# Side-chain swaps in a minibinder against a bacterial pyridoxamine 5'-phosphate oxidase domain protein

The target was a bacterial pyridoxamine 5'-phosphate oxidase N-terminal domain-containing protein.

Target sequence: MSNELRQQILAYIESHNTMTLGTSQRDVPWTATVFYASDDLRLYFFSAPESRHCQNLAGNPRVAVTIQEDYRDWRKIKGIQLEGKVSLVDSVLGKAKAMAAYARKYPEVMKVFADPAGGAFYQAFLKVKFYRVVPERLFYIDNEKFGFGKRQELILGE

Starting binder sequence: QLKFKDVKNKEELLVFLEFKFFLAYTKFLKSHDNKISDEEEEAFDEESEKEGKEIIKEFYKRQ

Predicted starting complex, target first:
Amino acid sequence: MSNELRQQILAYIESHNTMTLGTSQRDVPWTATVFYASDDLRLYFFSAPESRHCQNLAGNPRVAVTIQEDYRDWRKIKGIQLEGKVSLVDSVLGKAKAMAAYARKYPEVMKVFADPAGGAFYQAFLKVKFYRVVPERLFYIDNEKFGFGKRQELILGE
Amino acid sequence: QLKFKDVKNKEELLVFLEFKFFLAYTKFLKSHDNKISDEEEEAFDEESEKEGKEIIKEFYKRQ
Repeated sequence: MSNELRQQILAYIESHNTMTLGTSQRDVPWTATVFYASDDLRLYFFSAPESRHCQNLAGNPRVAVTIQEDYRDWRKIKGIQLEGKVSLVDSVLGKAKAMAAYARKYPEVMKVFADPAGGAFYQAFLKVKFYRVVPERLFYIDNEKFGFGKRQELILGE
Repeated sequence: QLKFKDVKNKEELLVFLEFKFFLAYTKFLKSHDNKISDEEEEAFDEESEKEGKEIIKEFYKRQ
């Protein structure tokens, strides 16, 4: 049962592309939507370290995340909710693995990583860092399968 | 794309290594159907760190 839930969650993560990060500083919440890739349940994103969400995470690594579509019919809502911690990916090998996660899901991204002289997009990319989200608690919502208000928690570790 | 012989400074050296290990890790995952054990990943990491140290050492010898 928990292995089936894990596989549903992994499939949902793989089939989606953006996540919304909930960050905070001094109890003031902030949300930002970022383009992610994944390795198992770990999520990568890249952003400018000067962004408000990255500044918040530098002072407080705790994060909430949602992955979901925009639904017209609330009875059909599906999605991921999680809480966890974010860390900067700052080693050569760590960056290589983050790049591999993106390239596996988005093969055309290899051309961007491989072409350091690739114009305005590449120059903007030099100003970003990779970050990794490690979930501590993770929930799956599927109103059609589980019913309204009956989200399922994936038990991590232990 | 960036060849080791053309690396001029530390910033370019890091980019070279990042891309080198990105390609190596991608091939490693593919040869294991994108499923590796913790032991397999640790072995890959150790070999990569060893190779990276040798390349860094070689770069600074030519300075």

All structures and binding effects described here were predicted by computation, and none was measured in a laboratory.

## 1. Positions 17, 22 and 26

The first mutant combined L to V at position 17, F to M at position 22 and T to F at position 26. According to the prediction, it was far worse at holding the target than the starting design. In the binder's first helix, M22 gave up target A100, A103 and M110, which F26 took over, and reached K95, F113 and F125. V17 lost a faint touch on target V92. The pose shifted and binder D45 lost its salt bridge to target K97, suggesting that the new contacts cost the original fit. The swaps were dropped.

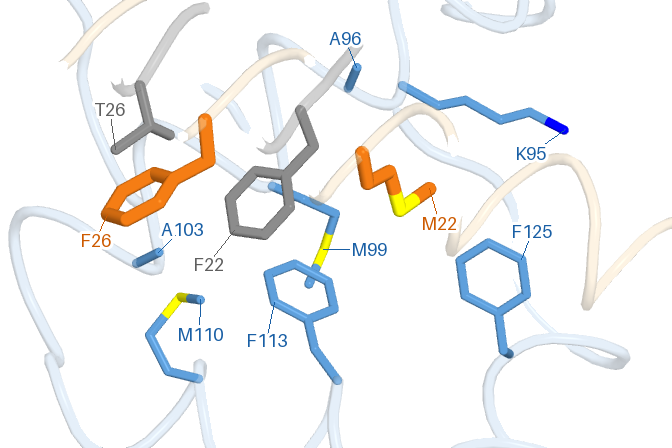
F to M at position 22 and T to F at position 26 near target M99, A103 and M110, with old side chains gray, new ones orange and target residues blue. Dashes in these pictures mark polar contacts in a single prediction; the text goes by what most predictions agree on, which may be fewer bonds.

## 2. Positions 18, 26 and 48

Taken together, E to V at position 18, T to Y at position 26 and S to A at position 48 gave a mutant predicted to bind more tightly than the starting design. V18 surrendered a salt bridge to target K95 but still lay against V92 and K95, and added F125. Y26 reached target A103 and M110, while A48, in the second helix, only grazed L93. Wider nonpolar contact probably outweighed the lost charge pair, though no swap was isolated. This became the working design.

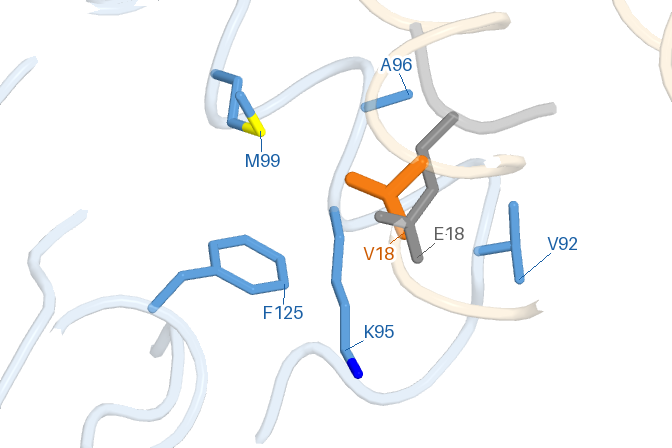
E to V at position 18, with target V92, K95 and F125.

## 3. Position 15

Introduced into the working design, V to F at position 15 produced a predicted gain in binding. The valine had met target Y122 and F125, and the ring also reached F121. Binder L14 gained target F125, while binder F19 lost M99 and F121. A large aromatic side chain apparently suited this aromatic cluster, and the swap was carried forward.

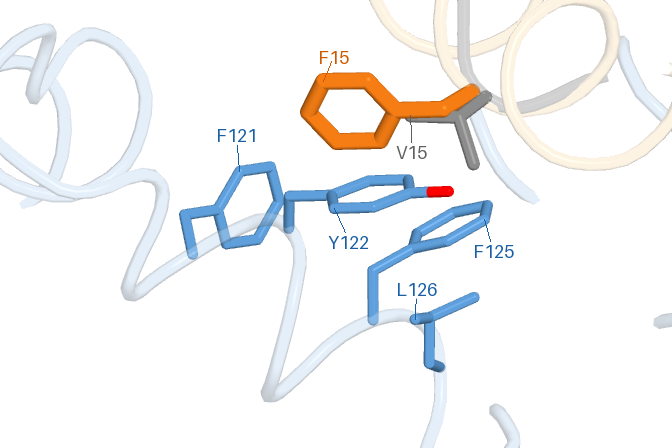
V to F at position 15, with target F121, Y122 and F125.

## 4. Positions 1, 2 and 14

With Q to M at position 1, L to M at position 2 and L to F at position 14, predicted binding was comparable to that of the working design. The terminal methionines only brushed the target loop around P116 and A117. F14 added target S91, V92 and K95 to the leucine's contact with F125. The contacts did not explain the lack of a gain, and the mutant was not kept.

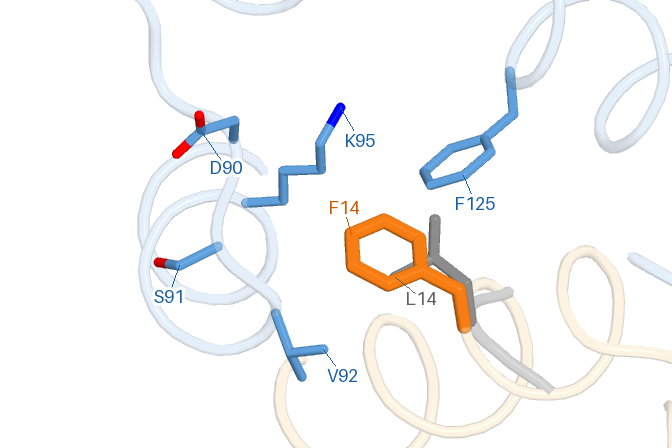
L to F at position 14, with target S91, V92, K95 and F125.

## 5. Positions 21, 26 and 44

With F to E at position 21, Y to W at position 26 and F to Q at position 44, predicted binding fell steeply. Binder F21 had rested on target V92, Y26 on A103 and M110, and F44 lightly on L93. The mutant could not be placed reliably, so its contacts were unknown. A charge beside nonpolar V92 was one plausible cause. The working design stood.

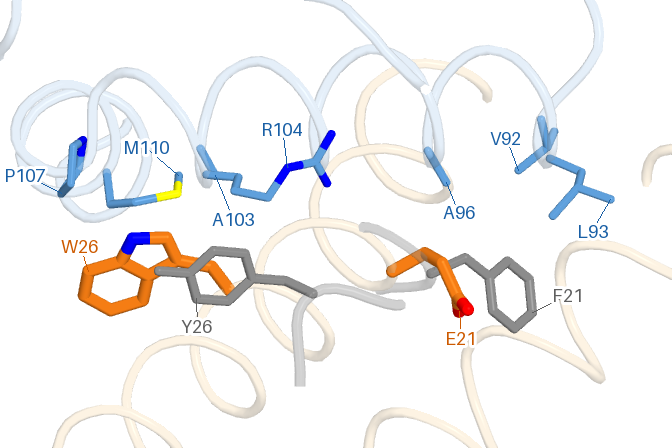
Y to W at position 26 and F to E at position 21, with target V92, A103 and M110.

## 6. Position 61

K to R at position 61 was flagged as probably neutral for predicted affinity. Neither side chain, near the end of the second helix, made lasting contact with the target. The swap was not adopted.

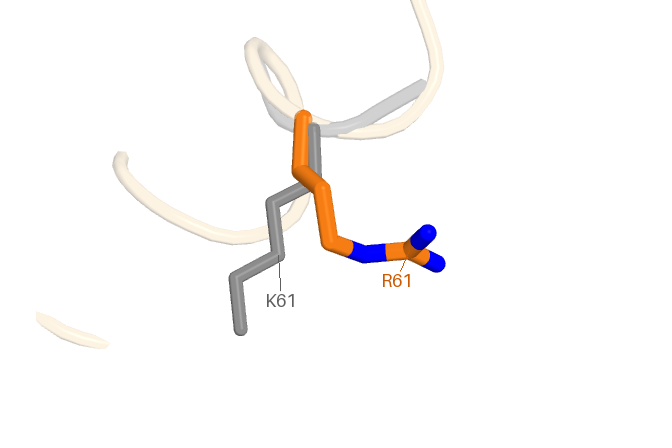
K to R at position 61, with no target residue close enough to be drawn.

## 7. Positions 12, 14 and 45

E to P at position 12, L to A at position 14 and D to L at position 45 made the binder far worse at holding the target, according to the prediction. L45 kept target L93 but could not form the aspartate's salt bridge to K97, and A14 scarcely reached target F125. P12 still grazed target Y122, although proline can disturb a helix. Any of these could have contributed, and all were dropped.

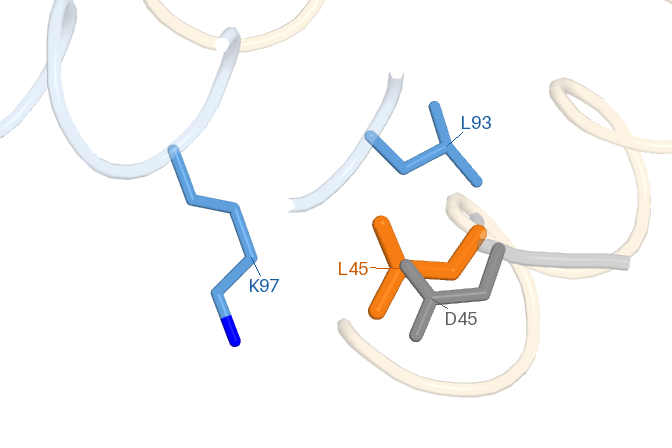
D to L at position 45, with target L93 and K97.

## 8. Positions 12, 19 and 25

The mutant with E to A at position 12, F to Y at position 19 and Y to E at position 25 was expected to bind far less tightly than the working design. The pose moved, and none of the new residues held the target. Binder F19 had met target F113, and Y25 had covered K97 and A100. Added polarity probably suited these contacts poorly, even with a lysine nearby. The mutant was set aside.

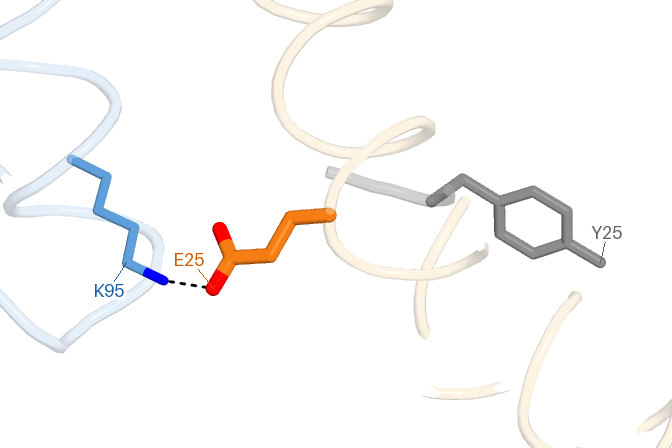
Y to E at position 25 with target K95, the old binder being laid onto the new pose.

## 9. Position 45

D to V at position 45 produced a predicted loss in binding. The valine stayed against target L93 but lacked the salt bridge to K97, and new contacts from binder F21 and E49 to L93 did not compensate. As a lone swap, it pointed to the value of that charge pair. D45 was retained.

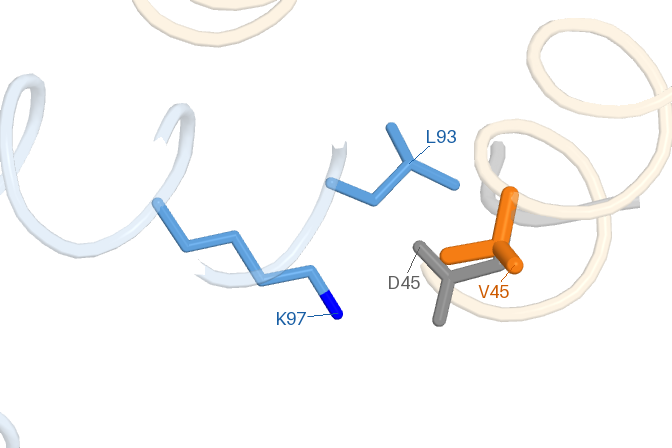
D to V at position 45, with target L93 and K97.

## 10. Positions 14 and 19

With L to H at position 14 and F to M at position 19, binding was predicted to be better. H14 kept target F125, added V92 and K95, and hydrogen-bonded to K95, which the phenylalanine in mutant 4 could not do. Flexible M19 extended the old contact with target F113 to M99 and F121. Either or both could have supplied the gain, and the pair entered the working design.

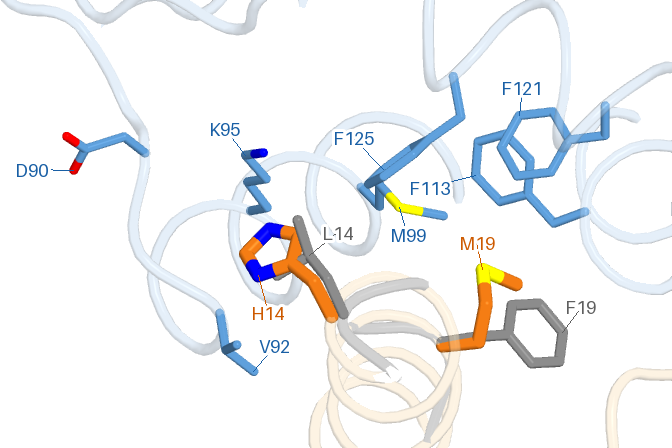
L to H at position 14 and F to M at position 19, with target K95, M99, F113, F121 and F125.

## 11. Positions 14, 23 and 34

After H to W at position 14, L to I at position 23 and N to Y at position 34, predicted binding went down. W14 lost all of the histidine's contacts, including the hydrogen bond to target K95, perhaps because it was too bulky. I23 lost a light touch on target M110, while Y34, in a loop, still met R104. None was kept.

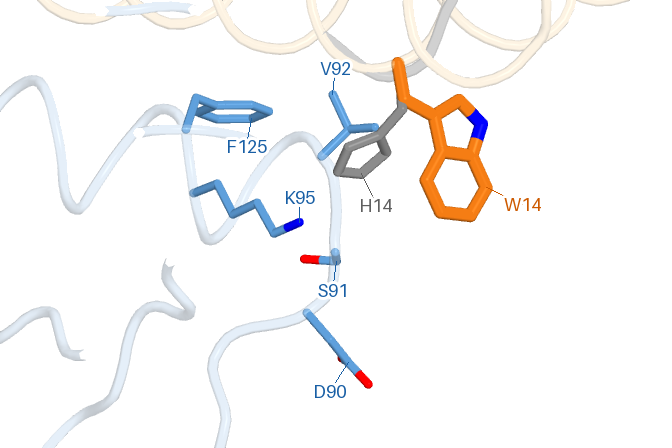
H to W at position 14, with target V92, K95 and F125.

## 12. Position 34

N to W at position 34 was flagged as probably leaving predicted affinity unchanged. Both side chains leaned on target R104, so the large ring gained no new partner. The working design kept N34.

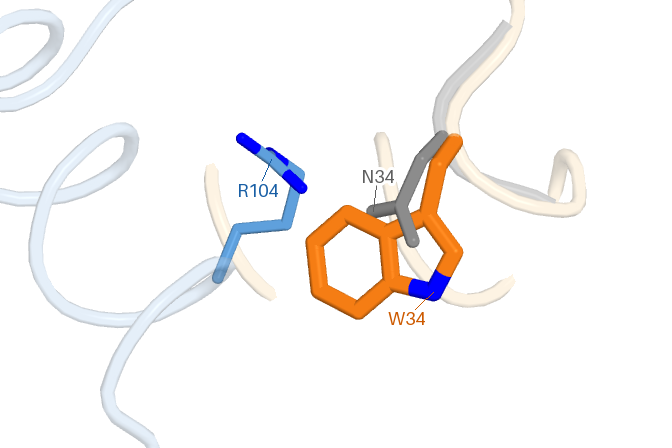
N to W at position 34, with target R104.

## 13. Positions 23 and 25

According to the prediction, L to I at position 23 with Y to T at position 25 weakened the hold on the target. I23 again lost target M110, while T25 kept the tyrosine's partners, K97 and A100. Threonine may have covered them less fully, but the contacts did not settle the cause. Both swaps were dropped.

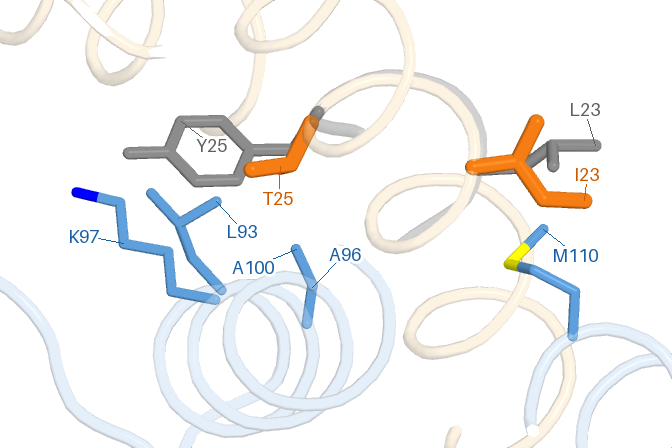
Y to T at position 25 and L to I at position 23, with target K97, A100 and M110.

## 14. Positions 15, 19 and 44

Taken as a set, F to I at position 15, M to V at position 19 and F to Y at position 44 were predicted to loosen binding. I15 no longer reached target F121, and V19 lost M99 and only skimmed F113, A114 and F121. Y44, like the phenylalanine, just grazed target L93. The shorter, branched side chains probably underfilled the aromatic patch, and the working design stood.

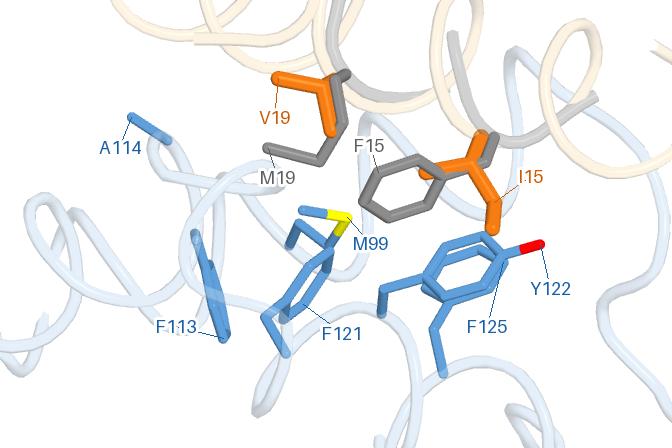
F to I at position 15 and M to V at position 19, with target M99, F113, F121 and F125.

## 15. Positions 1, 18 and 45

Introducing Q to A at position 1, V to T at position 18 and D to T at position 45 produced a predicted loss in binding. A1 remained peripheral. T18 lost target V92, and binder H14 no longer lay against target K95. T45 lost target L93 and replaced the salt bridge to K97 with a hydrogen bond. Threonine seemed a poor substitute at one or both sites, and the mutant was discarded.

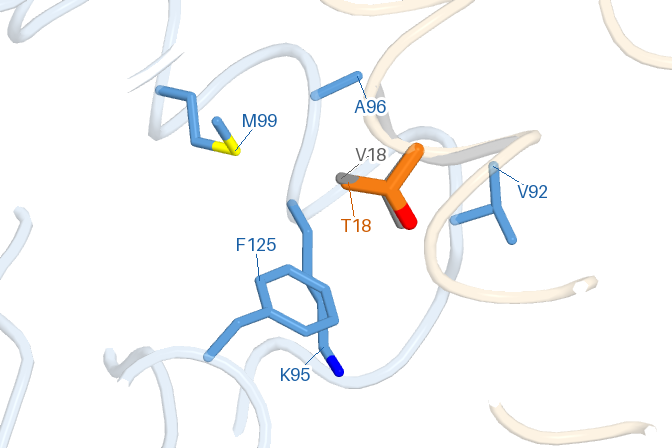
V to T at position 18, with target V92, K95 and F125.

## 16. Position 41

With E to D at position 41, predicted binding was comparable. The shorter acid, in the second helix, no longer lay along target K97 but kept the salt bridge, while binder F21, A48 and E49 gained contact with target L93. Charge appeared to matter more than length. E41 stayed.

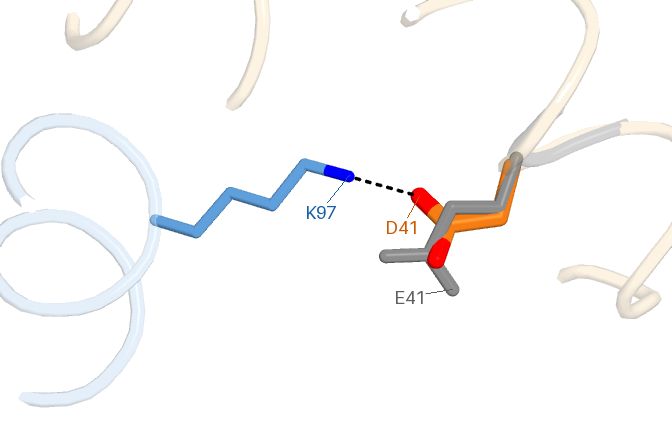
E to D at position 41, with target K97.

## 17. Positions 18, 22 and 26

With V to I at position 18, F to W at position 22 and Y to P at position 26, predicted binding dropped sharply. I18 added target A96 and M99, and W22 kept every partner and hydrogen-bonded to the backbone of target M99. However, P26 traded target A103 and M110 for A100, and binder H14, L17 and M19 each lost contact. Crowding or a proline-distorted helix could have been responsible. The swaps were not kept.

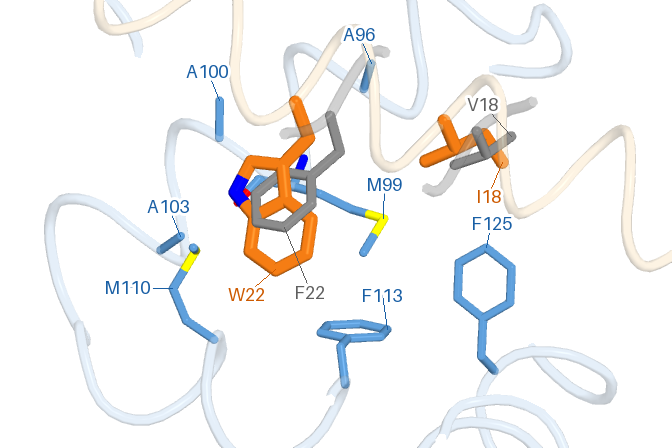
F to W at position 22 and V to I at position 18, with target A96, M99, M110 and F125.

## 18. Positions 1 and 18

Q to N at position 1 with V to R at position 18 was flagged for a predicted loss of affinity. N1 lost its faint contacts, and R18 exchanged target V92, K95 and F125 for A96. The pose shifted, separating binder H14 from target K95 and F125, while binder Y25 hydrogen-bonded to target D39. A long positive side chain probably fitted badly beside K95, and the mutant was dropped.

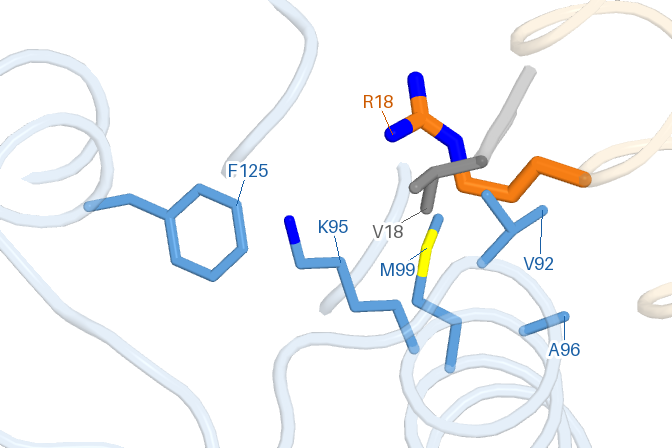
V to R at position 18, with target V92, K95, A96 and F125.

## 19. Positions 11, 41 and 44

According to the prediction, E to D at position 11, E to A at position 41 and F to Y at position 44 made the binder worse at holding the target. D11 firmed up a light contact with target L126, and Y44 still grazed L93. A41 lost target K97 altogether. Since aspartate had been tolerated there, the missing salt bridge was the likeliest cause. The working design was unchanged.

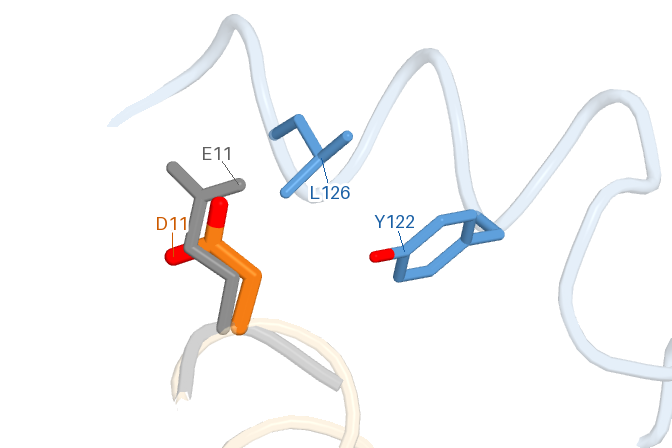
E to D at position 11, with target Y122 and L126.

## The final design

Mutant 10 was the best overall, carrying H14, F15, V18, M19, Y26 and A48. Its interface was modelled with confidence, and it was predicted to bind far better than the starting design.

Final binder sequence: QLKFKDVKNKEELHFFLVMKFFLAYYKFLKSHDNKISDEEEEAFDEEAEKEGKEIIKEFYKRQ

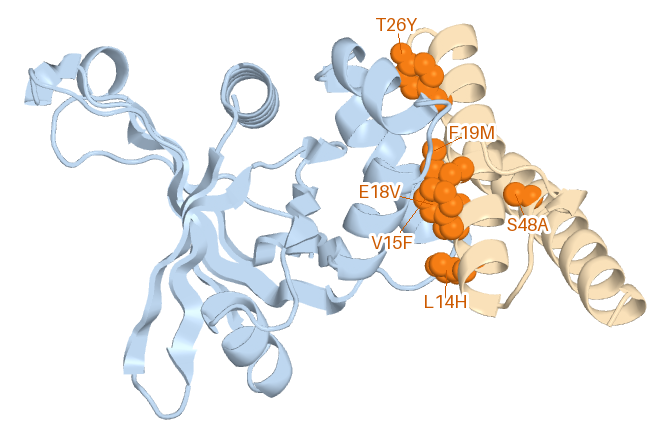
The final complex, with the target pale blue, the binder pale orange and side chains that differ from the start as orange spheres.

## What the predictions favored

The predictions favored a largely nonpolar first helix laid across the target's helices. The clearest single gain came from F15, against target F121, Y122 and F125. Other preferences rested on combined swaps: compact, nonpolar V18 among target V92, K95 and F125, flexible M19 against M99, F113 and F121, and H14 hydrogen-bonding to K95. Binder L17 and F21 covered target V92, while aromatic F22, Y25 and Y26 covered the surface from target A96 to F113.

On the second helix, the predictions favored acids at positions 41 and 45, both paired with target K97, with either E or D serving at 41. Swaps at positions 34 and 61 made little difference.

Mutants fared worse when they removed either acid, shortened the side chains at 15 and 19, put polar or charged residues at 18, 21 or 25 in place of the favored ones, or carried tryptophan at 14 or proline in the first helix. Extra contacts alone did not ensure better predicted binding, particularly when neighboring residues lost theirs.